Mutations in a nanobody designed against a muconolactone isomerase domain-containing protein

The starting design was a 125-residue nanobody (VHH) modelled on a muconolactone isomerase domain-containing protein from Bacteroidota, whose sequence here may be only one domain. All structures and binding effects below are model predictions, so experiments might show something different.

Target sequence: MSEFLLNSELLDAKGKDFMQLVSNQRTYIDEMIMDGKVTSYAISIDRTKLWAVIVAQSESDAVNIIANFPIIDYMQFELHELLFHNSAQDLVSHISLN

Starting design: EVQLVESGGGLVQPGGSLRLSCAASGVTSSFYAMGWFRQAPGKGREFVATHIVTDIVDRTNYADSVKGRFTISRDNAGNSVYLQMNSLRAEDTAVYYCLFVEIFLGGTTRTYTYWGQGTQVTVSS

A model of the two together, with the target as the first chain:
Amino acid sequence: MSEFLLNSELLDAKGKDFMQLVSNQRTYIDEMIMDGKVTSYAISIDRTKLWAVIVAQSESDAVNIIANFPIIDYMQFELHELLFHNSAQDLVSHISLN
Amino acid sequence: EVQLVESGGGLVQPGGSLRLSCAASGVTSSFYAMGWFRQAPGKGREFVATHIVTDIVDRTNYADSVKGRFTISRDNAGNSVYLQMNSLRAEDTAVYYCLFVEIFLGGTTRTYTYWGQGTQVTVSS
Repeated sequence: MSEFLLNSELLDAKGKDFMQLVSNQRTYIDEMIMDGKVTSYAISIDRTKLWAVIVAQSESDAVNIIANFPIIDYMQFELHELLFHNSAQDLVSHISLN
Repeated sequence: EVQLVESGGGLVQPGGSLRLSCAASGVTSSFYAMGWFRQAPGKGREFVATHIVTDIVDRTNYADSVKGRFTISRDNAGNSVYLQMNSLRAEDTAVYYCLFVEIFLGGTTRTYTYWGQGTQVTVSS
């Protein structure tokens, strides 16, 4: 399993059609978080940027997770395979299990 | 660099049909999305339909306002996308823009988005 940083821009994310997708997007991301496929997810306050950390076996598998985002049609993105990703949540979990 | 040429717009009566075409050239990616956005006078650009293709994903999406009336398709040879528009309504009047998104894999995935110049669709009695 590898970790991938998703760095994306949200285009024209104000329309009625986009706003109808927001609930579906939240549901999809919650499922991916519960499945361990997404470990971080963030949207900028002006809703122009979206960031995530995706857990997948390959670059193409990570792209396929993103391709199923309900809001994919409003996204331009880059995906970077990470050497490592540390978070406060991961560190606390490892320390607690020792 | 991808170049896009739209065609097929025109004037049509309510209830009529049109078929839009978009020919893409210069495509080198194997993962991509292609589709259509539209812009009515005085409004922002709005999503109509897309088809995203990867090694596993082959999915079409439609705006709620066009579901059941519009169908996106592509030719099997790869580089053209079509929008069959049936049961046209006055609110479908807009400039329709072809969209092509290349998705390049190679350690760092990058997307590149290309827009056509647009084709006018007018639905009027």

Numbering is sequential along each chain, with no antibody scheme applied, and residues belong to the binder unless marked as the target's. CDR3 ran alongside a target strand, with T109 and T111 pairing backbone to backbone with target L79 and F77, and R110 forming a salt bridge with target E78. CDR2 and F31 of CDR1 lay on the target helix spanning E59 to N68, while F47, T50 and N61 gathered around the target loop residue D73. This design served as the first lead.

The L105->F mutant, altered in CDR3, was predicted to bind the target more avidly than the starting design. Leucine had packed on target E59 and S60, and phenylalanine kept both while also reaching target V63. Nearby I103 came against that valine too, and R59 gained a hydrogen bond to target N68, although the backbones of G106 and G107 lost theirs to target E59. Better burial of the hydrophobic valine may have outweighed those losses. The variant became the current lead.

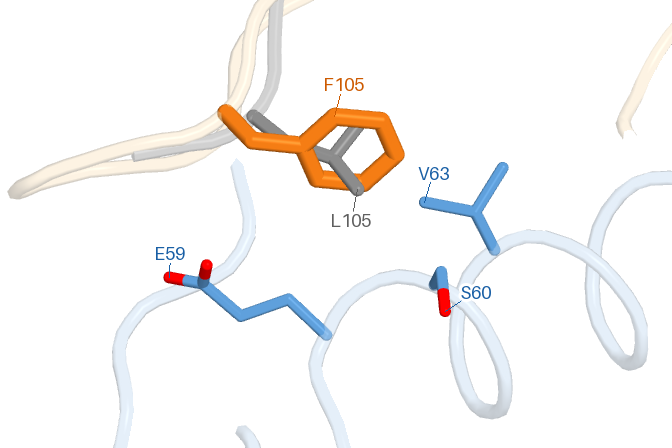
L105->F beside target E59, S60 and V63, with the old side chain in gray, the new one in orange and target residues in blue. In every panel, a dashed line is a polar contact in that particular model; the description keeps to bonds found in a majority of the models.

Of the current lead and its I52->V variant, the better predicted binder was the lead. In that model, the CDR2 isoleucine packed on target I72, whereas valine only grazed target A67 and D73. Being one carbon shorter, valine probably could not bridge the gap to the target's hydrophobic side chains. I52 was retained.

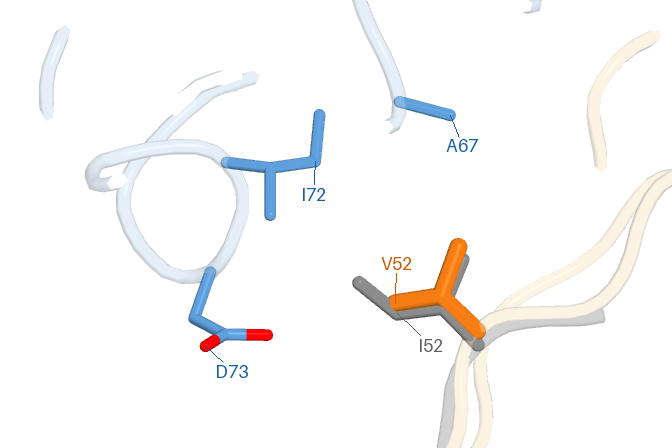
I52->V with target A67, I72 and D73.

With I103->F in CDR3, modelled binding became much worse. Isoleucine had packed on target V63, and phenylalanine touched both V63 and target F77, while T108 lost its packing on target E78. These contacts did not explain so large a drop, though a rigid ring may have been too bulky for the space between helix and strand. The mutation was set aside.

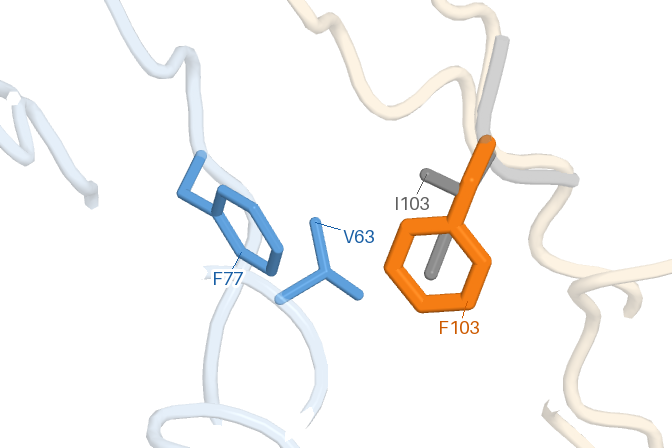
I103->F with target V63 and F77.

The computed affinity of the F105->Y variant appeared lower than that of the current lead. Tyrosine still packed on target E59 and V63 but no longer on S60, and neighboring F31 lost its contacts with target S60 and V63. D55 gained a hydrogen bond to that serine, evidently without making up the difference. The added hydroxyl may have disturbed the nonpolar packing over the helix, and F105 stayed.

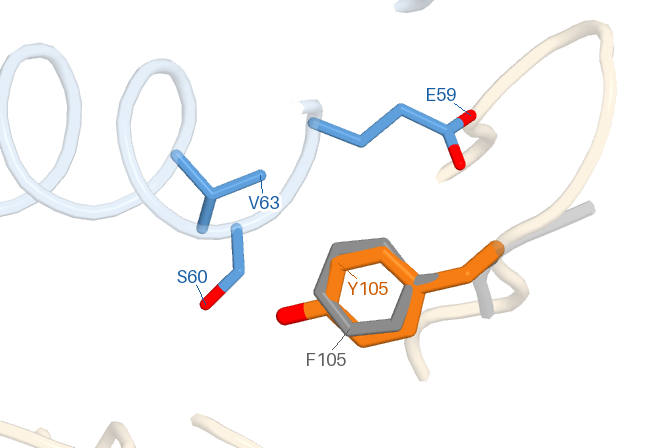
F105->Y with target E59, S60 and V63.

T109->I was evaluated in CDR3, and its predicted effect on binding was unfavorable. Both residues packed on target L79 and paired with its backbone. Threonine also hydrogen-bonded to target E59, whereas isoleucine could only rest against it. Replacing a hydroxyl with hydrocarbon beside a carboxylate was the likely cost, so threonine was kept.

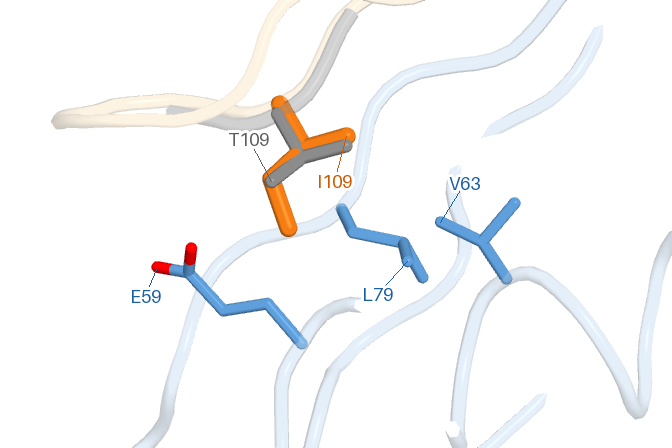
T109->I with target E59, V63 and L79.

With A33->R in CDR1, the target was expected to be held more tightly. Alanine had made no steady contact, but arginine reached the backbone of target I72, D73 and M75, hydrogen-bonding to each and packing on D73. A guanidinium group can donate to several carbonyl oxygens at once, and its positive charge should suit this acidic loop. Framework D64 also gained a hydrogen bond to target Q20, while T108 came away from target E78. This variant became the current lead.

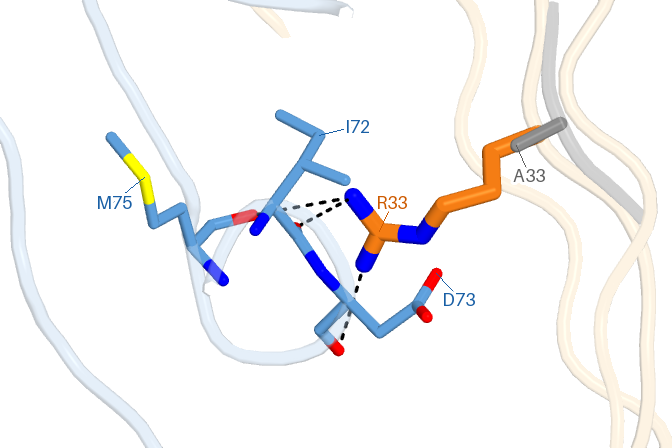
A33->R with target I72, D73 and M75.

The V57->I mutant was predicted to bind about as well as the current lead. Valine at this CDR2 position had packed on target A67, and isoleucine packed on target N64 instead, with the bond between D64 and target Q20 lost. The extra carbon seemed merely to exchange one helix contact for another, and the lead was unchanged.

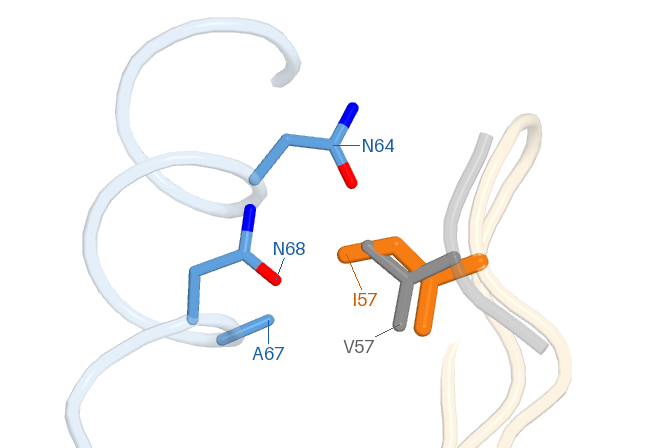
V57->I with target N64, A67 and N68.

Between the current lead and a variant combining M34->Q, I56->R and F104->L, the model favored the variant. In CDR2, arginine preserved the packing of I56 on target N64 and added a salt bridge to target D61. Neither position 34 in CDR1 nor position 104 in CDR3 touched the target steadily, before or after. The charge pairing was a plausible contributor, but the other mutations could have acted through loop shape, and none was tested alone. All three were carried forward in the new lead.

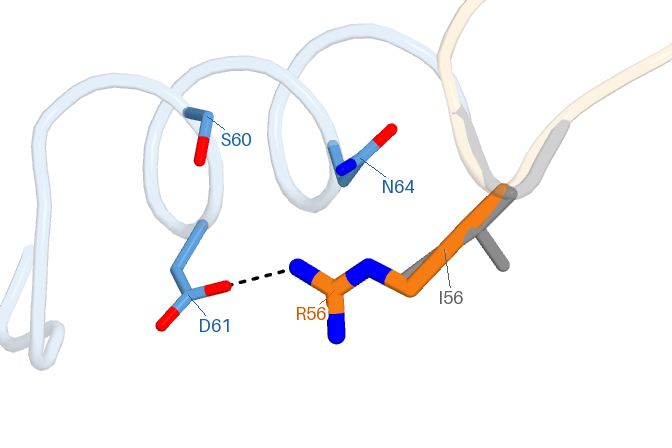
I56->R with target S60, D61 and N64.

As for I103->V, predicted binding stayed roughly where it was. Isoleucine in the current lead packed on target V63 and F77, and valine kept only V63. Elsewhere, I52 and T111 gained packing on target I72 and Q76, respectively, and T108 left target H80. The position apparently tolerated a smaller branched side chain much better than an aromatic one. With no clear gain, I103 remained.

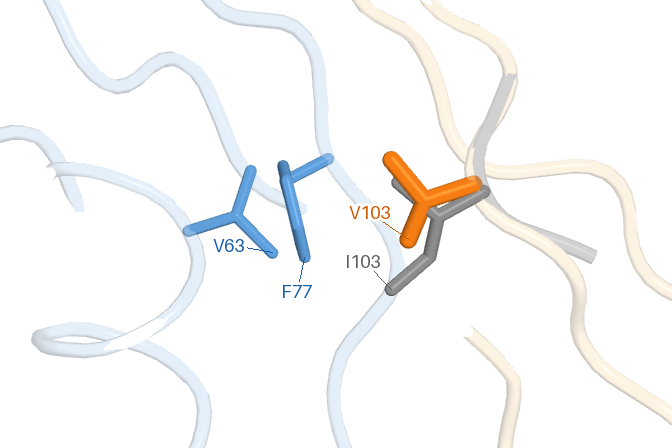
I103->V with target V63 and F77.

The T54->R variant, altered in CDR2, appeared to have far lower computed affinity than the current lead. Threonine had hydrogen-bonded to target N64, whereas arginine bonded to target S60 and lay on V63. Packing was lost between F31 and target V63, I52 and target A67, and R56 and target N64, although I52 now touched target I72. The long side chain probably crowded its neighbors off the helix, and it was not adopted.

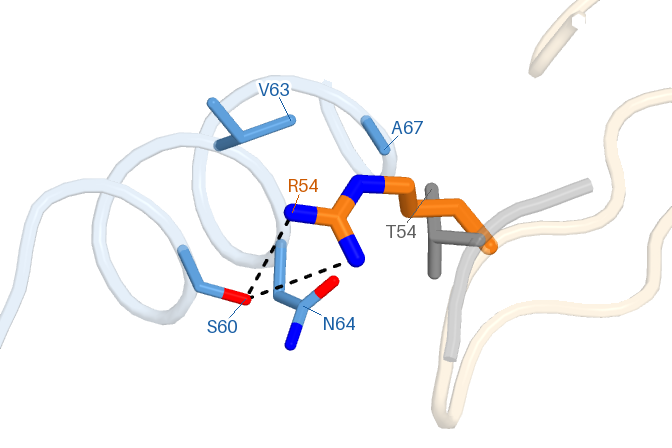
T54->R with target S60, V63, N64 and A67.

I103->P was assessed, and the prediction was strongly unfavorable. Where isoleucine had packed on target V63 and F77, no contacts could be assigned, because the model could not place the variant reliably. Proline lacks a backbone NH and restricts the chain's geometry, so it may have distorted CDR3. The lead stood.

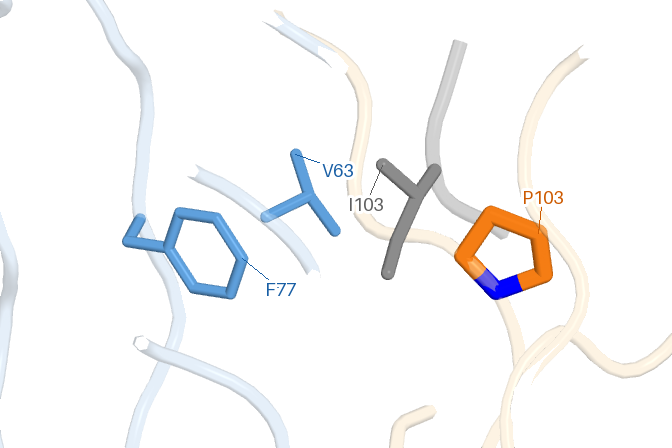
I103->P with target V63 and F77.

With the reversion F105->L, the target was expected to be held about equally tightly. Leucine now reached target E59, S60 and V63, just as phenylalanine did. The backbones of G106 and T109 gained hydrogen bonds to target E59, while I103 lost contact with target V63. The earlier advantage of phenylalanine therefore seemed to depend on the surrounding sequence, with either residue able to cover the valine here. F105 was left in place.

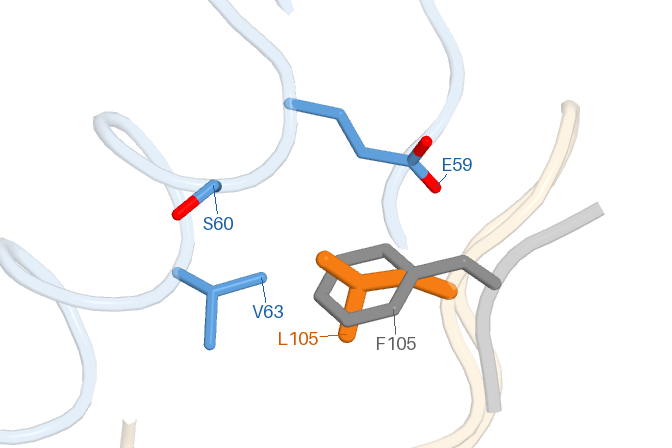
F105->L with target E59, S60 and V63.

The mutant carrying D55->Y and R59->Y in CDR2 and T109->Q in CDR3 was predicted to bind far less avidly than the current lead. The original side chains had hydrogen-bonded to the target: D55 to N64, R59 to N68 and the backbone of A67, and T109 to E59. No dependable binding pose emerged for the variant. Altering several polar anchors together may have been too disruptive, but the loss could not be assigned to any one mutation, and none was kept.

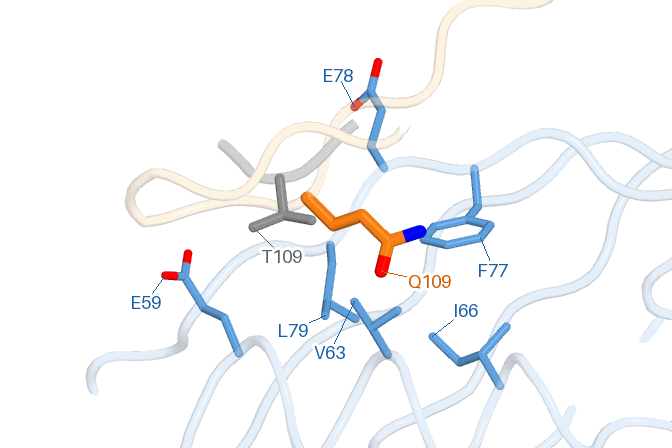
T109->Q in the variant laid onto the earlier design's pose, with target E59, V63, I66, F77, E78 and L79.

Of the current lead and the T111->P variant, the lead was by far the better modelled binder. This CDR3 threonine had packed on target F77 and bonded to its backbone, including a main-chain pairing, whereas proline made no steady contact. The binder shifted, with framework F37 and W115 meeting target L11 and R45 losing its salt bridge to target D12. Proline can offer neither an NH nor a hydroxyl, which probably undid the attachment to the strand. T111 was retained.

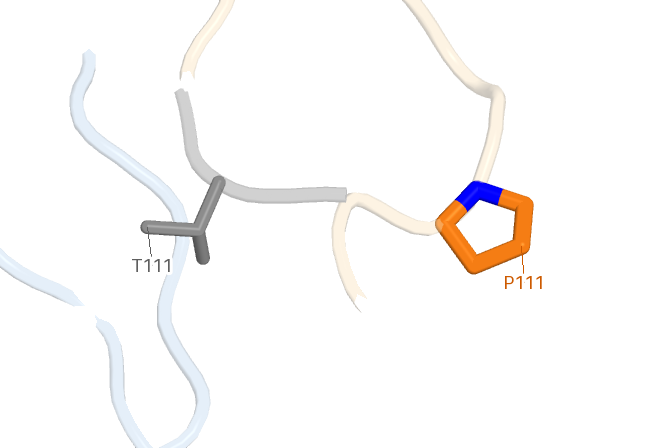
T111->P with the old binder laid onto the new pose, where no target residue is close enough to be drawn.

When R56->N, R59->Q and T109->N were combined, predicted binding fell sharply. N56 still packed on target N64 but lacked the salt bridge to target D61. Q59 only brushed target N68, without the hydrogen bonds that arginine had made there and at target A67. N109 preserved the bonds to target E59 and L79. The lost contacts pointed toward the two CDR2 arginines, whose reach and charge suited this acidic target, although their effects were not isolated. The lead was unchanged.

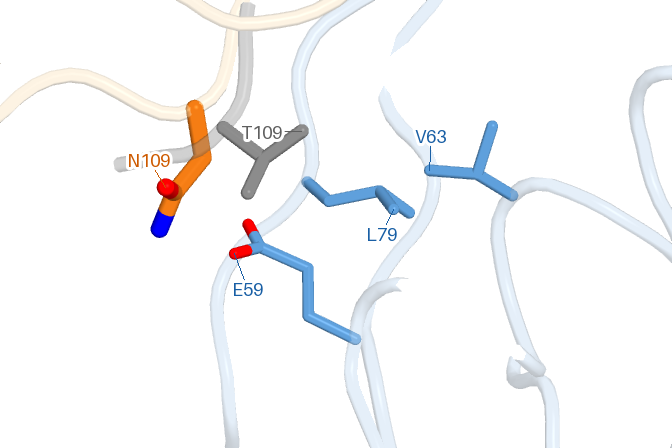
T109->N with target E59, V63 and L79.

The computed affinity of the T111->I variant appeared far below that of the current lead. Isoleucine packed along target F77, E78 and L79 but made none of threonine's hydrogen bonds to the F77 backbone. R33 also lost its hold on target D73, and framework contacts rearranged around target L11 and D12. Together with the proline result, this suggested that hydrogen bonding at position 111 set the alignment of the binder, and that hydrophobic contact was no substitute. Threonine stayed.

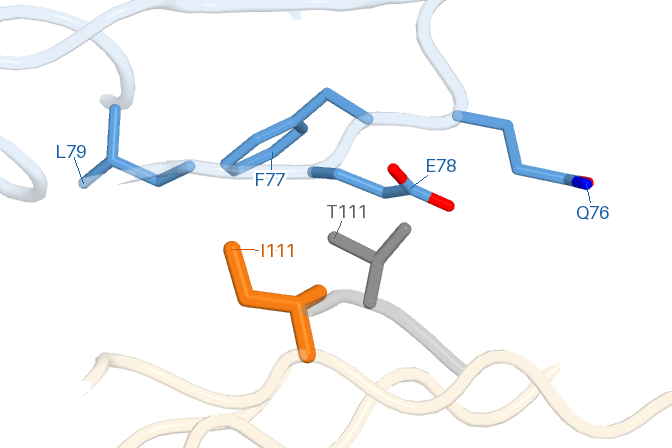
T111->I with target Q76, F77, E78 and L79.

R59->A, I103->P and T111->N were evaluated together, and their predicted effect was strongly unfavorable. In the lead, R59 bonded to target A67 and N68, I103 packed on target V63 and F77, and T111 paired with target F77. The variant could not be positioned with confidence. I103->P alone had produced the same result, so little could be learned about the other two mutations, and all were discarded.

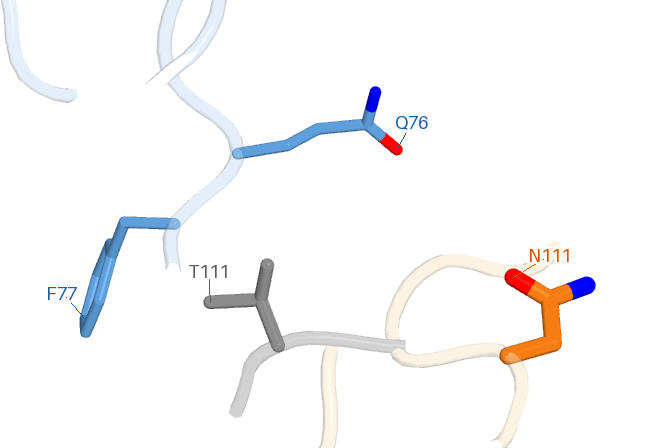
T111->N in the variant laid onto the earlier design's pose, with target Q76 and F77.

With V57->L, the target was expected to be held about as tightly as before. Valine in the current lead made only glancing contact with target N64, A67 and N68, while leucine packed on A67 and N68. As with isoleucine, a larger aliphatic side chain brought no clear benefit, suggesting a peripheral position. V57 was kept.

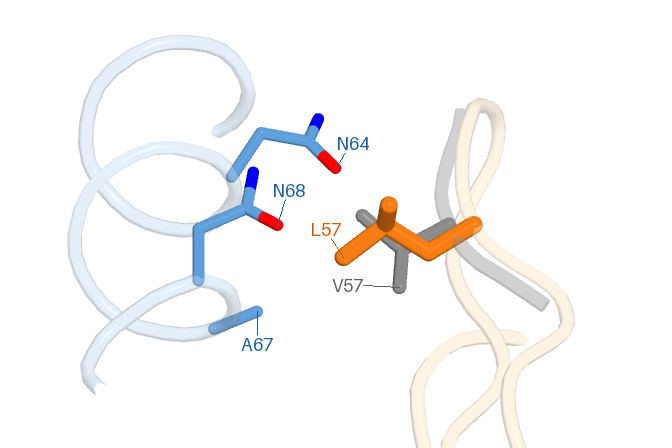
V57->L with target N64, A67 and N68.

The mutant combining F31->Y in CDR1 with F105->I and R110->W in CDR3 was predicted to bind less avidly than the current lead. Y31 kept the packing on target V63 and added a hydrogen bond to target S60, and I105 touched the same residues as phenylalanine. W110 lay against target E78 but could not replace arginine's salt bridge. Backbone bonds from CDR3 to target E59 appeared, while I103 lost target V63. The missing charge pair was a plausible cause, though not separable from the other changes, and the variant was not adopted.

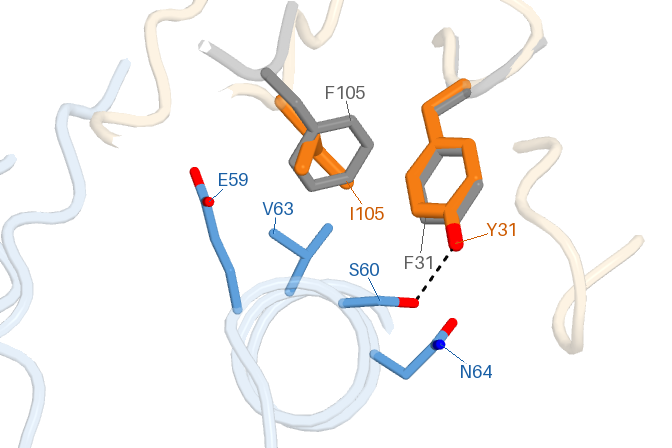
F105->I and F31->Y with target E59, S60, V63 and N64.

The best design overall carried A33->R, M34->Q, I56->R, F104->L and L105->F. It was predicted to bind far better than the starting design, with a confidently modelled interface.

Final design: EVQLVESGGGLVQPGGSLRLSCAASGVTSSFYRQGWFRQAPGKGREFVATHIVTDRVDRTNYADSVKGRFTISRDNAGNSVYLQMNSLRAEDTAVYYCLFVEILFGGTTRTYTYWGQGTQVTVSS

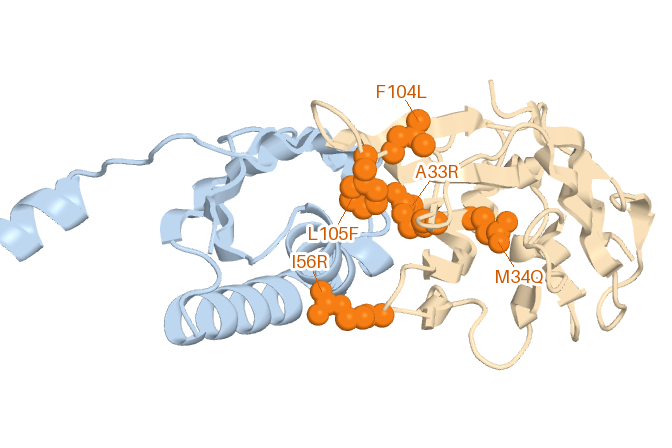
The whole final complex, with the target in pale blue, the binder in pale orange and side chains that differ from the start as orange spheres.

The predictions favored a binder that pairs CDR3 with the target strand, using threonine at 111 to bond to the backbone of target F77 and threonine at 109 to bond to target E59. Over target V63, they favored isoleucine or valine at 103 and phenylalanine or leucine at 105. CDR2 did best with isoleucine at 52 and a small polar threonine at 54, while 57 accepted valine, isoleucine or leucine. Arginine was preferred at 33, facing the backbone around target D73. Arginines at 56, 59 and 110, facing target D61, N68 and E78, also appeared useful, though that evidence came only from combined mutations. The changes to avoid, by these predictions, were proline at 103 or 111, isoleucine in place of either CDR3 threonine anchor, phenylalanine at 103, tyrosine at 105, a shorter side chain at 52 and arginine at 54.